The site on this DUF465 domain-containing protein from Gammaproteobacteria poses a problem of mixed chemistry. Its helices present many lysines and arginines, interspersed with tyrosines and isoleucines. A partner must accommodate flexible positive charges and nonpolar surface side by side, while paying for the water it strips from every polar group.

The target sequence is: MKTEKLIHRIQKLLQRAPEETKLKKLHKTIKALRNKQKDLEQKLKRTQGKHARQRLQQKIDVLYVQRRKGIEVYRQLKAERREAA

The starting design, a 92-residue minibinder, is: HLSLREIVLKVLERSNESTEKLRKALETAGAEALKVAEEEAAKVRAQEEPSEEAIENLKKAVRSLLKAVFGGKEDPEVIEHDVDDVVRAVLQ

Predicted starting complex, target first:
Amino acid sequence: MKTEKLIHRIQKLLQRAPEETKLKKLHKTIKALRNKQKDLEQKLKRTQGKHARQRLQQKIDVLYVQRRKGIEVYRQLKAERREAA
Amino acid sequence: HLSLREIVLKVLERSNESTEKLRKALETAGAEALKVAEEEAAKVRAQEEPSEEAIENLKKAVRSLLKAVFGGKEDPEVIEHDVDDVVRAVLQ
């Protein structure tokens, strides 16, 4: 799956109301973002050229930010649903 | 430079755990793992361009530390993100 499609997927999940967000789907998407980040980090190790490396690093940084946002929401939803139970 | 201990506390404050509970966990369940992670962080910071091996050793030590602090009960995706946060902060 392309990086842009994965970012779009997580952003749509983060825009949903808290009670409508499916935790399993959010968790699966966070895992996919981590796997994609690892793939790009490996690609960065074998990539030469300042421009190509900068573009890869930018993609990695975006994935990292999206993972962080997803994790924050995931933790919040887990805590809220525990309290409501 | 923030110490590894301070970095870990800063990263984990977002977990909704009390700061005092986290400090106690680092002094008890996490004490040996913290010592190891501090040693690996020092090795990484001593290098102008840290080797892949040094970074991986730091990641492993931080992962063990976080697992010890949470008693092995936290979600792996949360742990891996927190590991990345800590390692990035060590490397600046």

All structures and binding outcomes here are computed, not measured. Each design is made from, and compared with, the best one so far, called the parent. The binder meets the site mainly through helix 5 and the loop before it, with further contacts from helices 1 and 4.

## Design 1: R14A and E52K

Following R14A and E52K, the complex shows severely impaired predicted binding. In the parent, R14 in helix 1 pairs with target E72 while lying near the like-charged target R68, and E52 in helix 4 forms a salt bridge with target K45. The variant has no reliable pose. Lysine facing lysine could be repulsive, but the two changes cannot be judged separately.

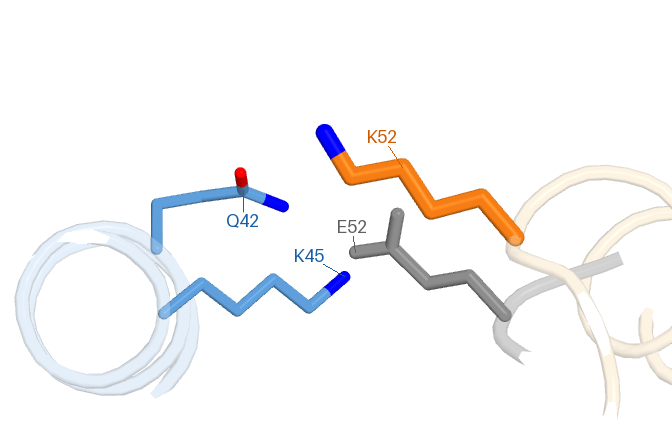
E52K beside target Q42 and K45, with the old side chain gray, the new one orange and target residues blue. These views use one predicted model apiece and draw its polar contacts as dashes; a bond that most other predictions lack is treated as absent in the text.

## Design 2: R88Q

Against the target, R88Q makes for a far worse binder in the model. R88, in helix 5, forms a salt bridge with target D61 and rests against target Y64. With glutamine, the binder cannot be placed with any certainty. The shorter, neutral side chain presumably replaces neither the charge nor the reach of arginine.

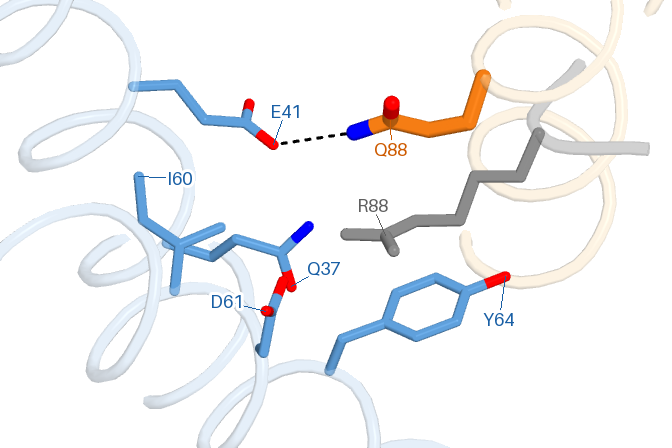
R88Q with target Q37, E41, I60, D61 and Y64.

## Design 3: E52V

E52V probably makes no difference to predicted binding. Valine gives up the salt bridge to target K45 but still lies against that lysine, and binder E77 gains contact with target I30. The ion pair appears dispensable, and the starting design remains the parent.

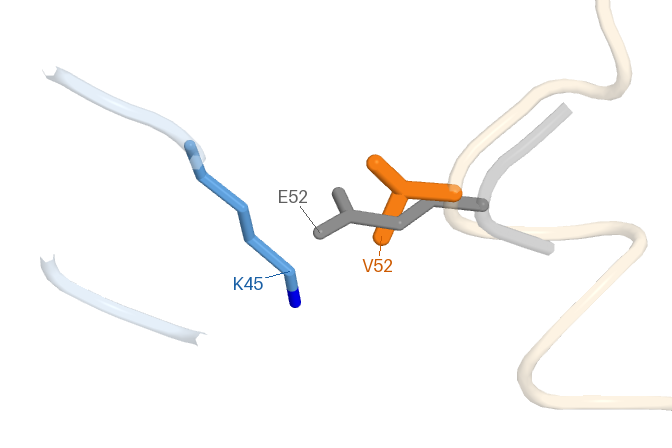
E52V next to target K45.

## Design 4: D75P and E77Q

In simulations, the D75P and E77Q variant is predicted to bind far less favorably than the parent. The loop residue D75 hydrogen-bonds to target H27 and Y74, while E77 in helix 5 touches target H27 and K31 and pairs with R34. No dependable pose survives the changes. They remove two negative charges facing a basic surface, and proline also constrains the backbone, so several causes are possible.

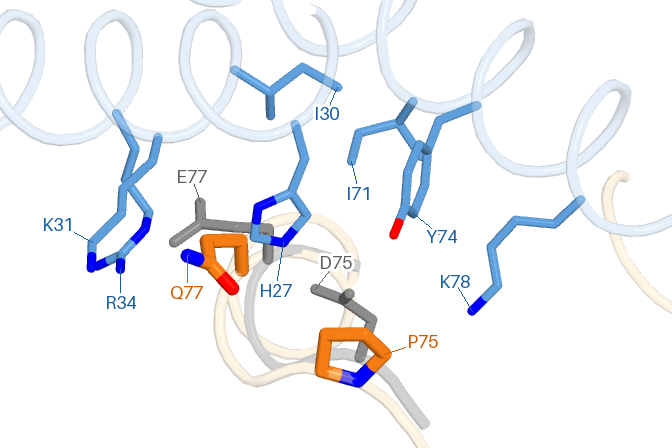
D75P and E77Q laid onto the parent's pose, near target H27, K31, R34 and Y74.

## Design 5: H81F

Predicted binding after H81F is greatly improved. Phenylalanine, in helix 5, keeps the neighbors that histidine has: target Y64, R67, R68 and I71. A tyrosine ring, an isoleucine and the hydrocarbon stems of two arginines plausibly suit a nonpolar ring, which is easier to remove from water. Binder D85 also gains a backbone hydrogen bond with target Y64, and binder R14 no longer lies close to target R68. This design becomes the parent.

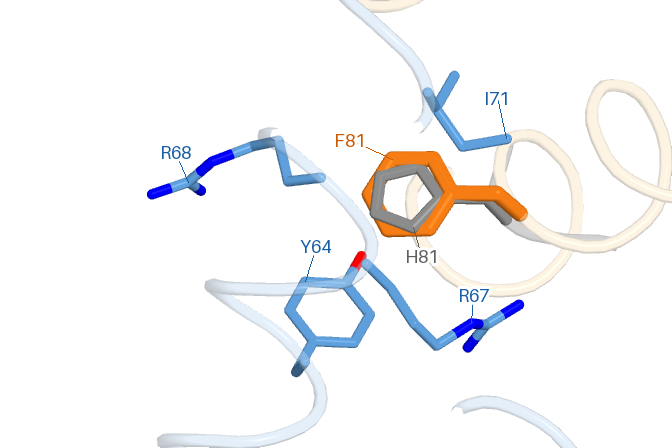
H81F among target Y64, R67, R68 and I71.

## Design 6: R88Q with F81 present

Following R88Q in the new parent, the modelled complex shows impaired binding. Here R88 leans on target Y64, whereas glutamine hydrogen-bonds to target E41. Binder V78 loses contact with target I71, and binder D85 loses its backbone hydrogen bond. Since glutamine falls short in both backgrounds, arginine's contact with the tyrosine may matter even without the D61 salt bridge.

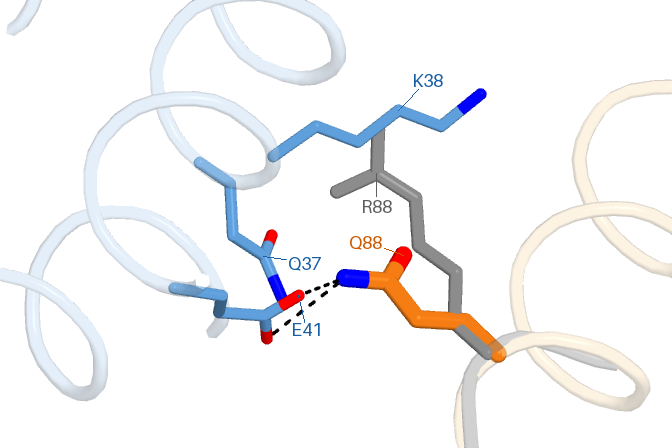
R88Q near target Q37, K38 and E41, with the parent laid onto the new pose.

## Design 7: V78A

Against the target, V78A makes for an essentially unchanged binder in the calculation. V78, in helix 5, touches target I71 and R75; alanine keeps only R75. The pose shifts, breaking the E52 salt bridge and both D75 hydrogen bonds. New contacts may compensate, including backbone hydrogen bonds from binder V11 and K73 to target R68 and R82, respectively. The parent stands.

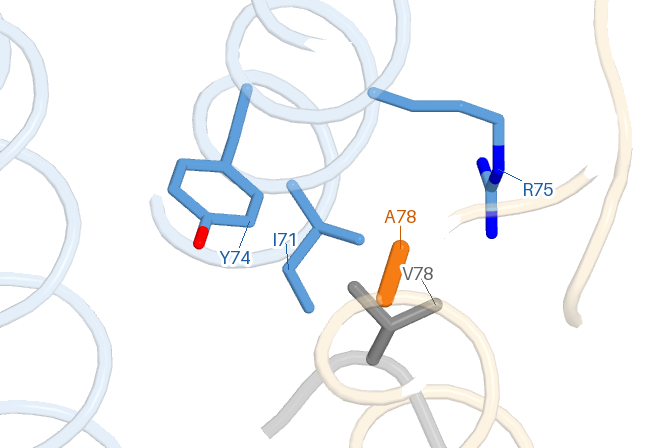
V78A with target I71, Y74 and R75.

## Design 8: E74D

E74D probably impairs binding, according to the model. This loop glutamate only grazes target R75, and aspartate makes no lasting contact with the target. The charge is conserved, so reach or loop geometry may be responsible, but the contacts explain little.

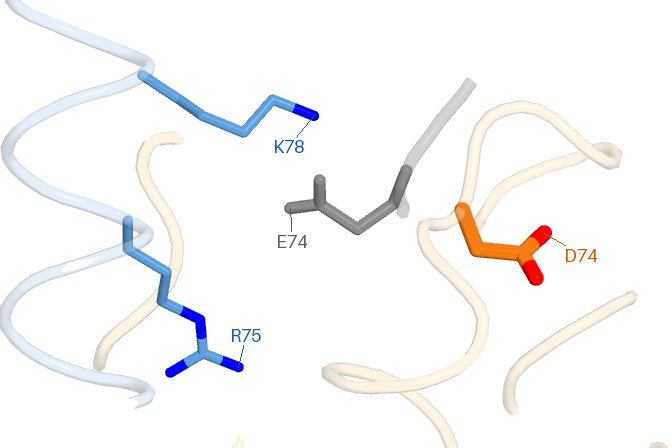
E74D near target R75 and K78.

## Design 9: V78L

In simulations, the V78L variant is predicted to bind less favorably than the parent. Leucine contacts target I71 and R75, just as valine does. Although binder E77 now lies against target R34, binder D75 no longer rests on target Y74 and binder D85 loses its backbone hydrogen bond. The extra bulk may disturb the seating of nearby residues.

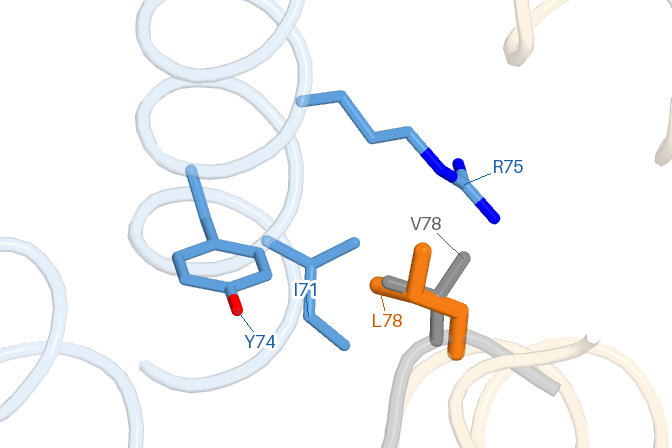
V78L against target I71, Y74 and R75.

## Design 10: S15D

Predicted binding after S15D is reduced, tentatively. Serine in helix 1 scarcely reaches target R75, while aspartate presses against it and forms a salt bridge. The backbone hydrogen bond of binder D85 disappears. Target R75 already pairs with binder D82, so another carboxylate may not repay the cost of shedding its water.

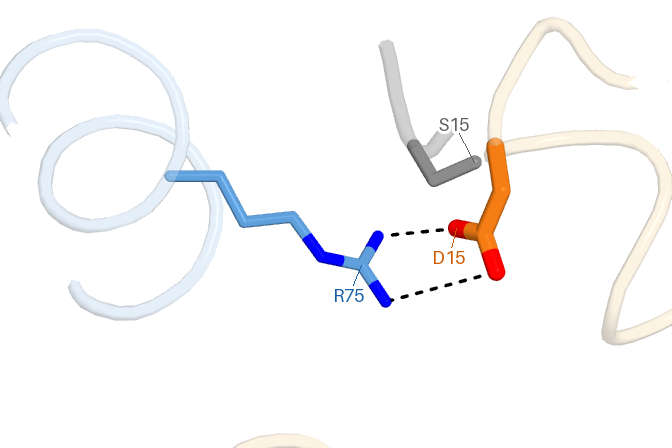
S15D beside target R75.

## Design 11: V78W

Following V78W, the complex shows severely impaired predicted binding. Tryptophan keeps target I71, leaves R75 and extends to H27, I30 and Y74. The binder shifts, making new polar contacts through V11, E74 and E77 but losing the E52 salt bridge and the D75 hydrogen bonds. Alanine tolerates those same losses, so the large ring itself is the likelier problem, perhaps through crowding.

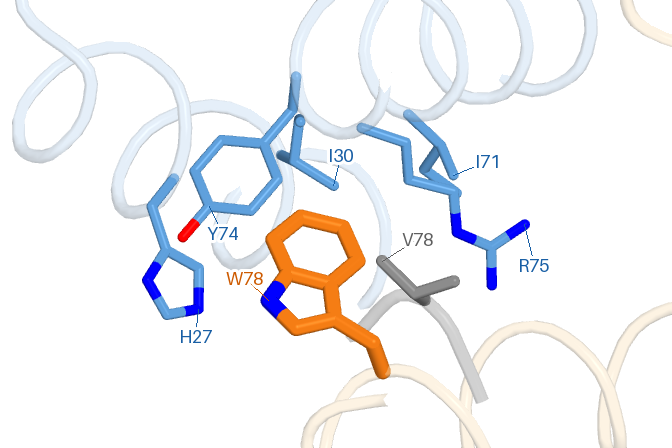
V78W among target H27, I30, I71, Y74 and R75.

## Design 12: E52D and P76T

Against the target, E52D with P76T makes for a worse binder in the model. The shorter acid loses the salt bridge to target K45, and position 76 in helix 5 has no persistent target contact before or after. The pose moves: binder D75 releases target H27 and Y74, while binder E74 pairs with target R75. Because valine at 52 is tolerated, replacing the rigid proline may contribute, though no design isolates it.

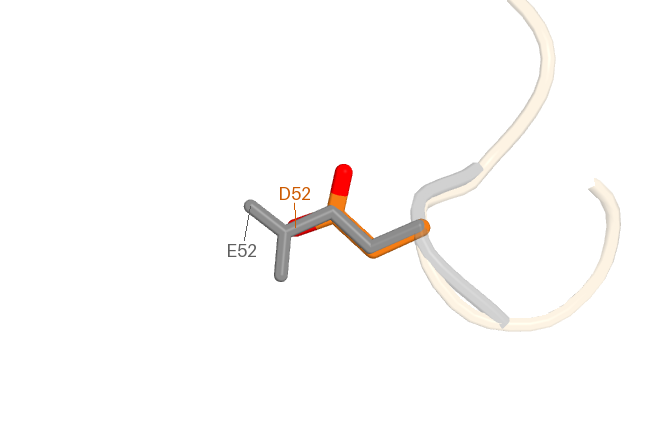
E52D, with the parent laid onto the new pose and no target residue near enough to draw.

## Design 13: E77D

E77D probably leaves predicted binding unchanged. Glutamate touches target H27 and K31 and pairs with R34; aspartate keeps H27 and instead contacts and hydrogen-bonds to Y74. The pose shifts, trading the E52 salt bridge and D75 hydrogen bonds for new contacts with target R68, R75 and K78. This end of the interface seems to allow alternative arrangements, and the parent is retained.

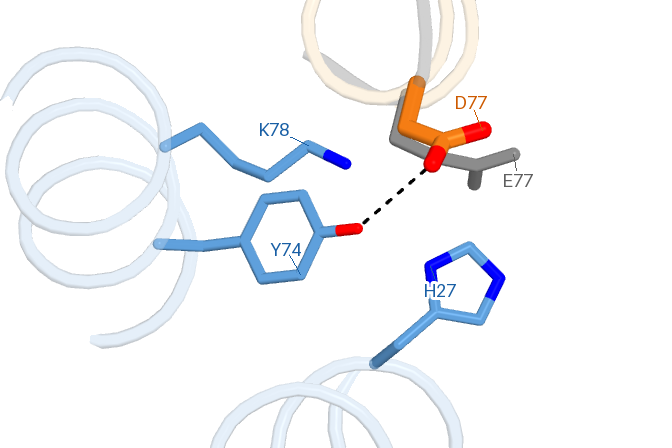
E77D near target H27, Y74 and K78, with the parent laid onto the new pose.

## Design 14: E52Y

In simulations, the E52Y variant is expected to bind about as favorably as the parent. Tyrosine replaces the salt bridge by lying along target K45 and hydrogen-bonding to target Q42. Elsewhere, binder V78 loses its contacts with target I71 and R75. As with valine, touching the lysine seems an adequate substitute for pairing with it, but the change is not kept.

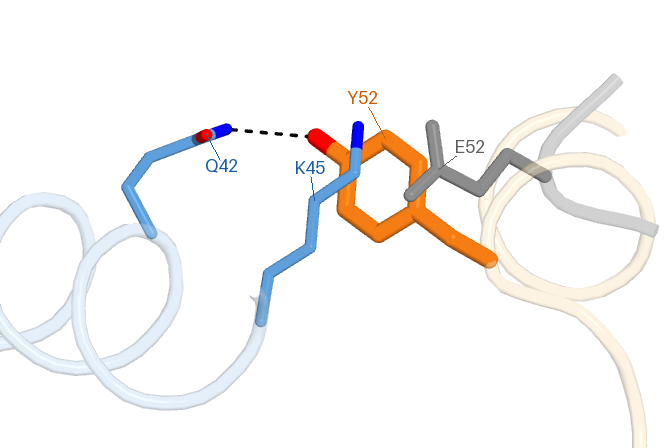
E52Y with target Q42 and K45.

## Design 15: N16S and E74Q

Predicted binding after N16S and E74Q is unchanged, tentatively. Loop position 16 has no stable target contact with either side chain, and Q74 loses glutamate's faint touch on target R75. Set beside E74D, this suggests that length matters more than charge at 74, although N16S could mask an effect. Neither change is carried forward.

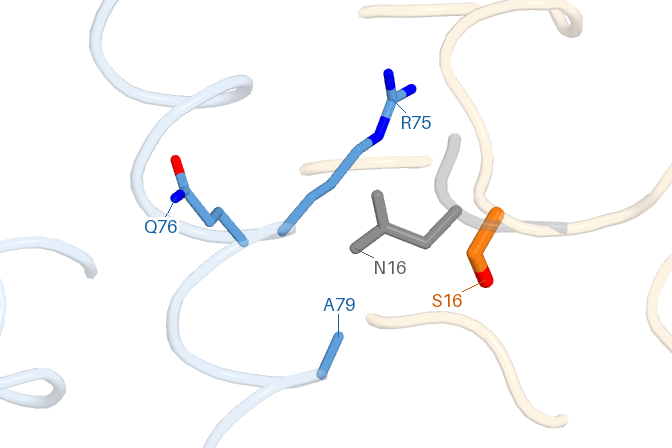
N16S near target R75, Q76 and A79.

## Design 16: D82S

Following D82S, the modelled complex shows essentially unchanged binding. Serine in helix 5 abandons aspartate's salt bridge to target R75, but binder E74 takes up that pairing. One acid can apparently stand in for another around this flexible arginine. The parent stays the same.

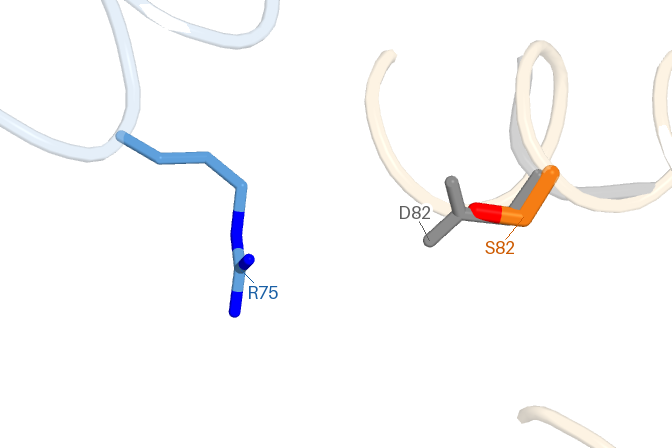
D82S beside target R75.

## Design 17: D75S and V78N

Against the target, D75S with V78N makes for a far worse binder in the calculation. S75 gives up target H27 and Y74 and merely brushes K78. N78 leaves target I71 for Y74 and makes a backbone hydrogen bond with R75. As the pose shifts, binder E77 and E80 lose contacts with target R34, and the E52 salt bridge breaks. Losing the loop's charge and placing an amide near nonpolar surface could both be costly.

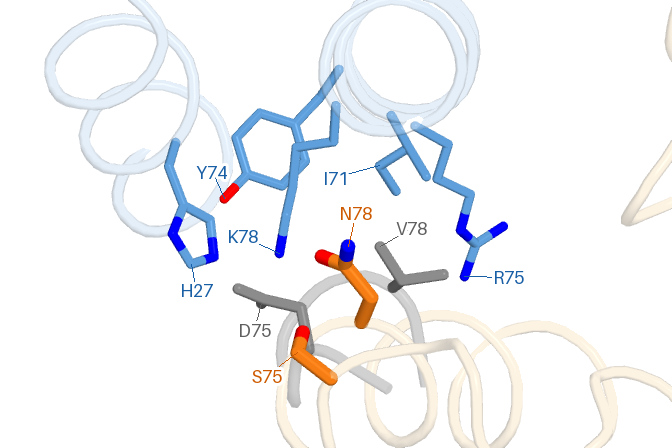
D75S and V78N with target H27, I71, Y74, R75 and K78.

## Design 18: D82E and D85E

D82E with D85E probably improves binding in the model. Both lengthen helix 5 acids by one methylene. E82 preserves the salt bridge to target R75. E85 gives up the backbone hydrogen bond but still hydrogen-bonds to target Y64, now also resting on it and pairing with target R68. Binder D84 gains contact with target Y64 too. The added reach at 85 is a plausible explanation, though the changes are not tested apart. Both are kept.

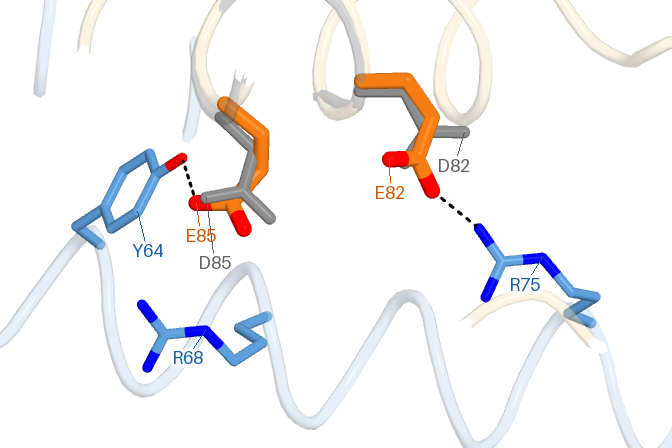
D82E and D85E with target Y64, R68 and R75.

## What the target asks of a binder

The best design overall carries H81F, D82E and D85E. It has a confidently modelled interface and is predicted to bind far better than the starting design.

Its sequence is: HLSLREIVLKVLERSNESTEKLRKALETAGAEALKVAEEEAAKVRAQEEPSEEAIENLKKAVRSLLKAVFGGKEDPEVIEFEVDEVVRAVLQ

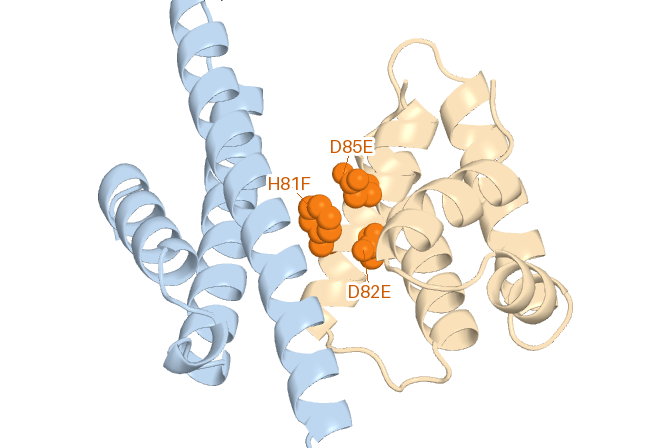
The final complex, with the target pale blue, the binder pale orange and side chains that differ from the start as orange spheres.

The predictions favor a nonpolar aromatic ring at binder position 81, set among target Y64, R67, R68 and I71 and bordered by acids. In the final design, binder E77, E82, D84 and E85 pair with target R34, R75, R67 and R68, respectively. Glutamates at 82 and 85 are favored together, and arginine is preferred to glutamine at 88, beside target Y64.

Position 78 is best kept small and nonpolar, as valine or alanine. Position 77 accepts either acid, and 52 accepts glutamate, valine or tyrosine. D75 and P76 are prudent to retain, although the evidence comes only from paired changes, as it does against lysine or aspartate at 52 and asparagine at 78.

The predictions argue against bulk at 78 and against aspartate at 15 or 74. Even on so basic a surface, an added salt bridge does not guarantee better computed binding, and the largest gain comes from matching one side chain to the nonpolar surface between the charges.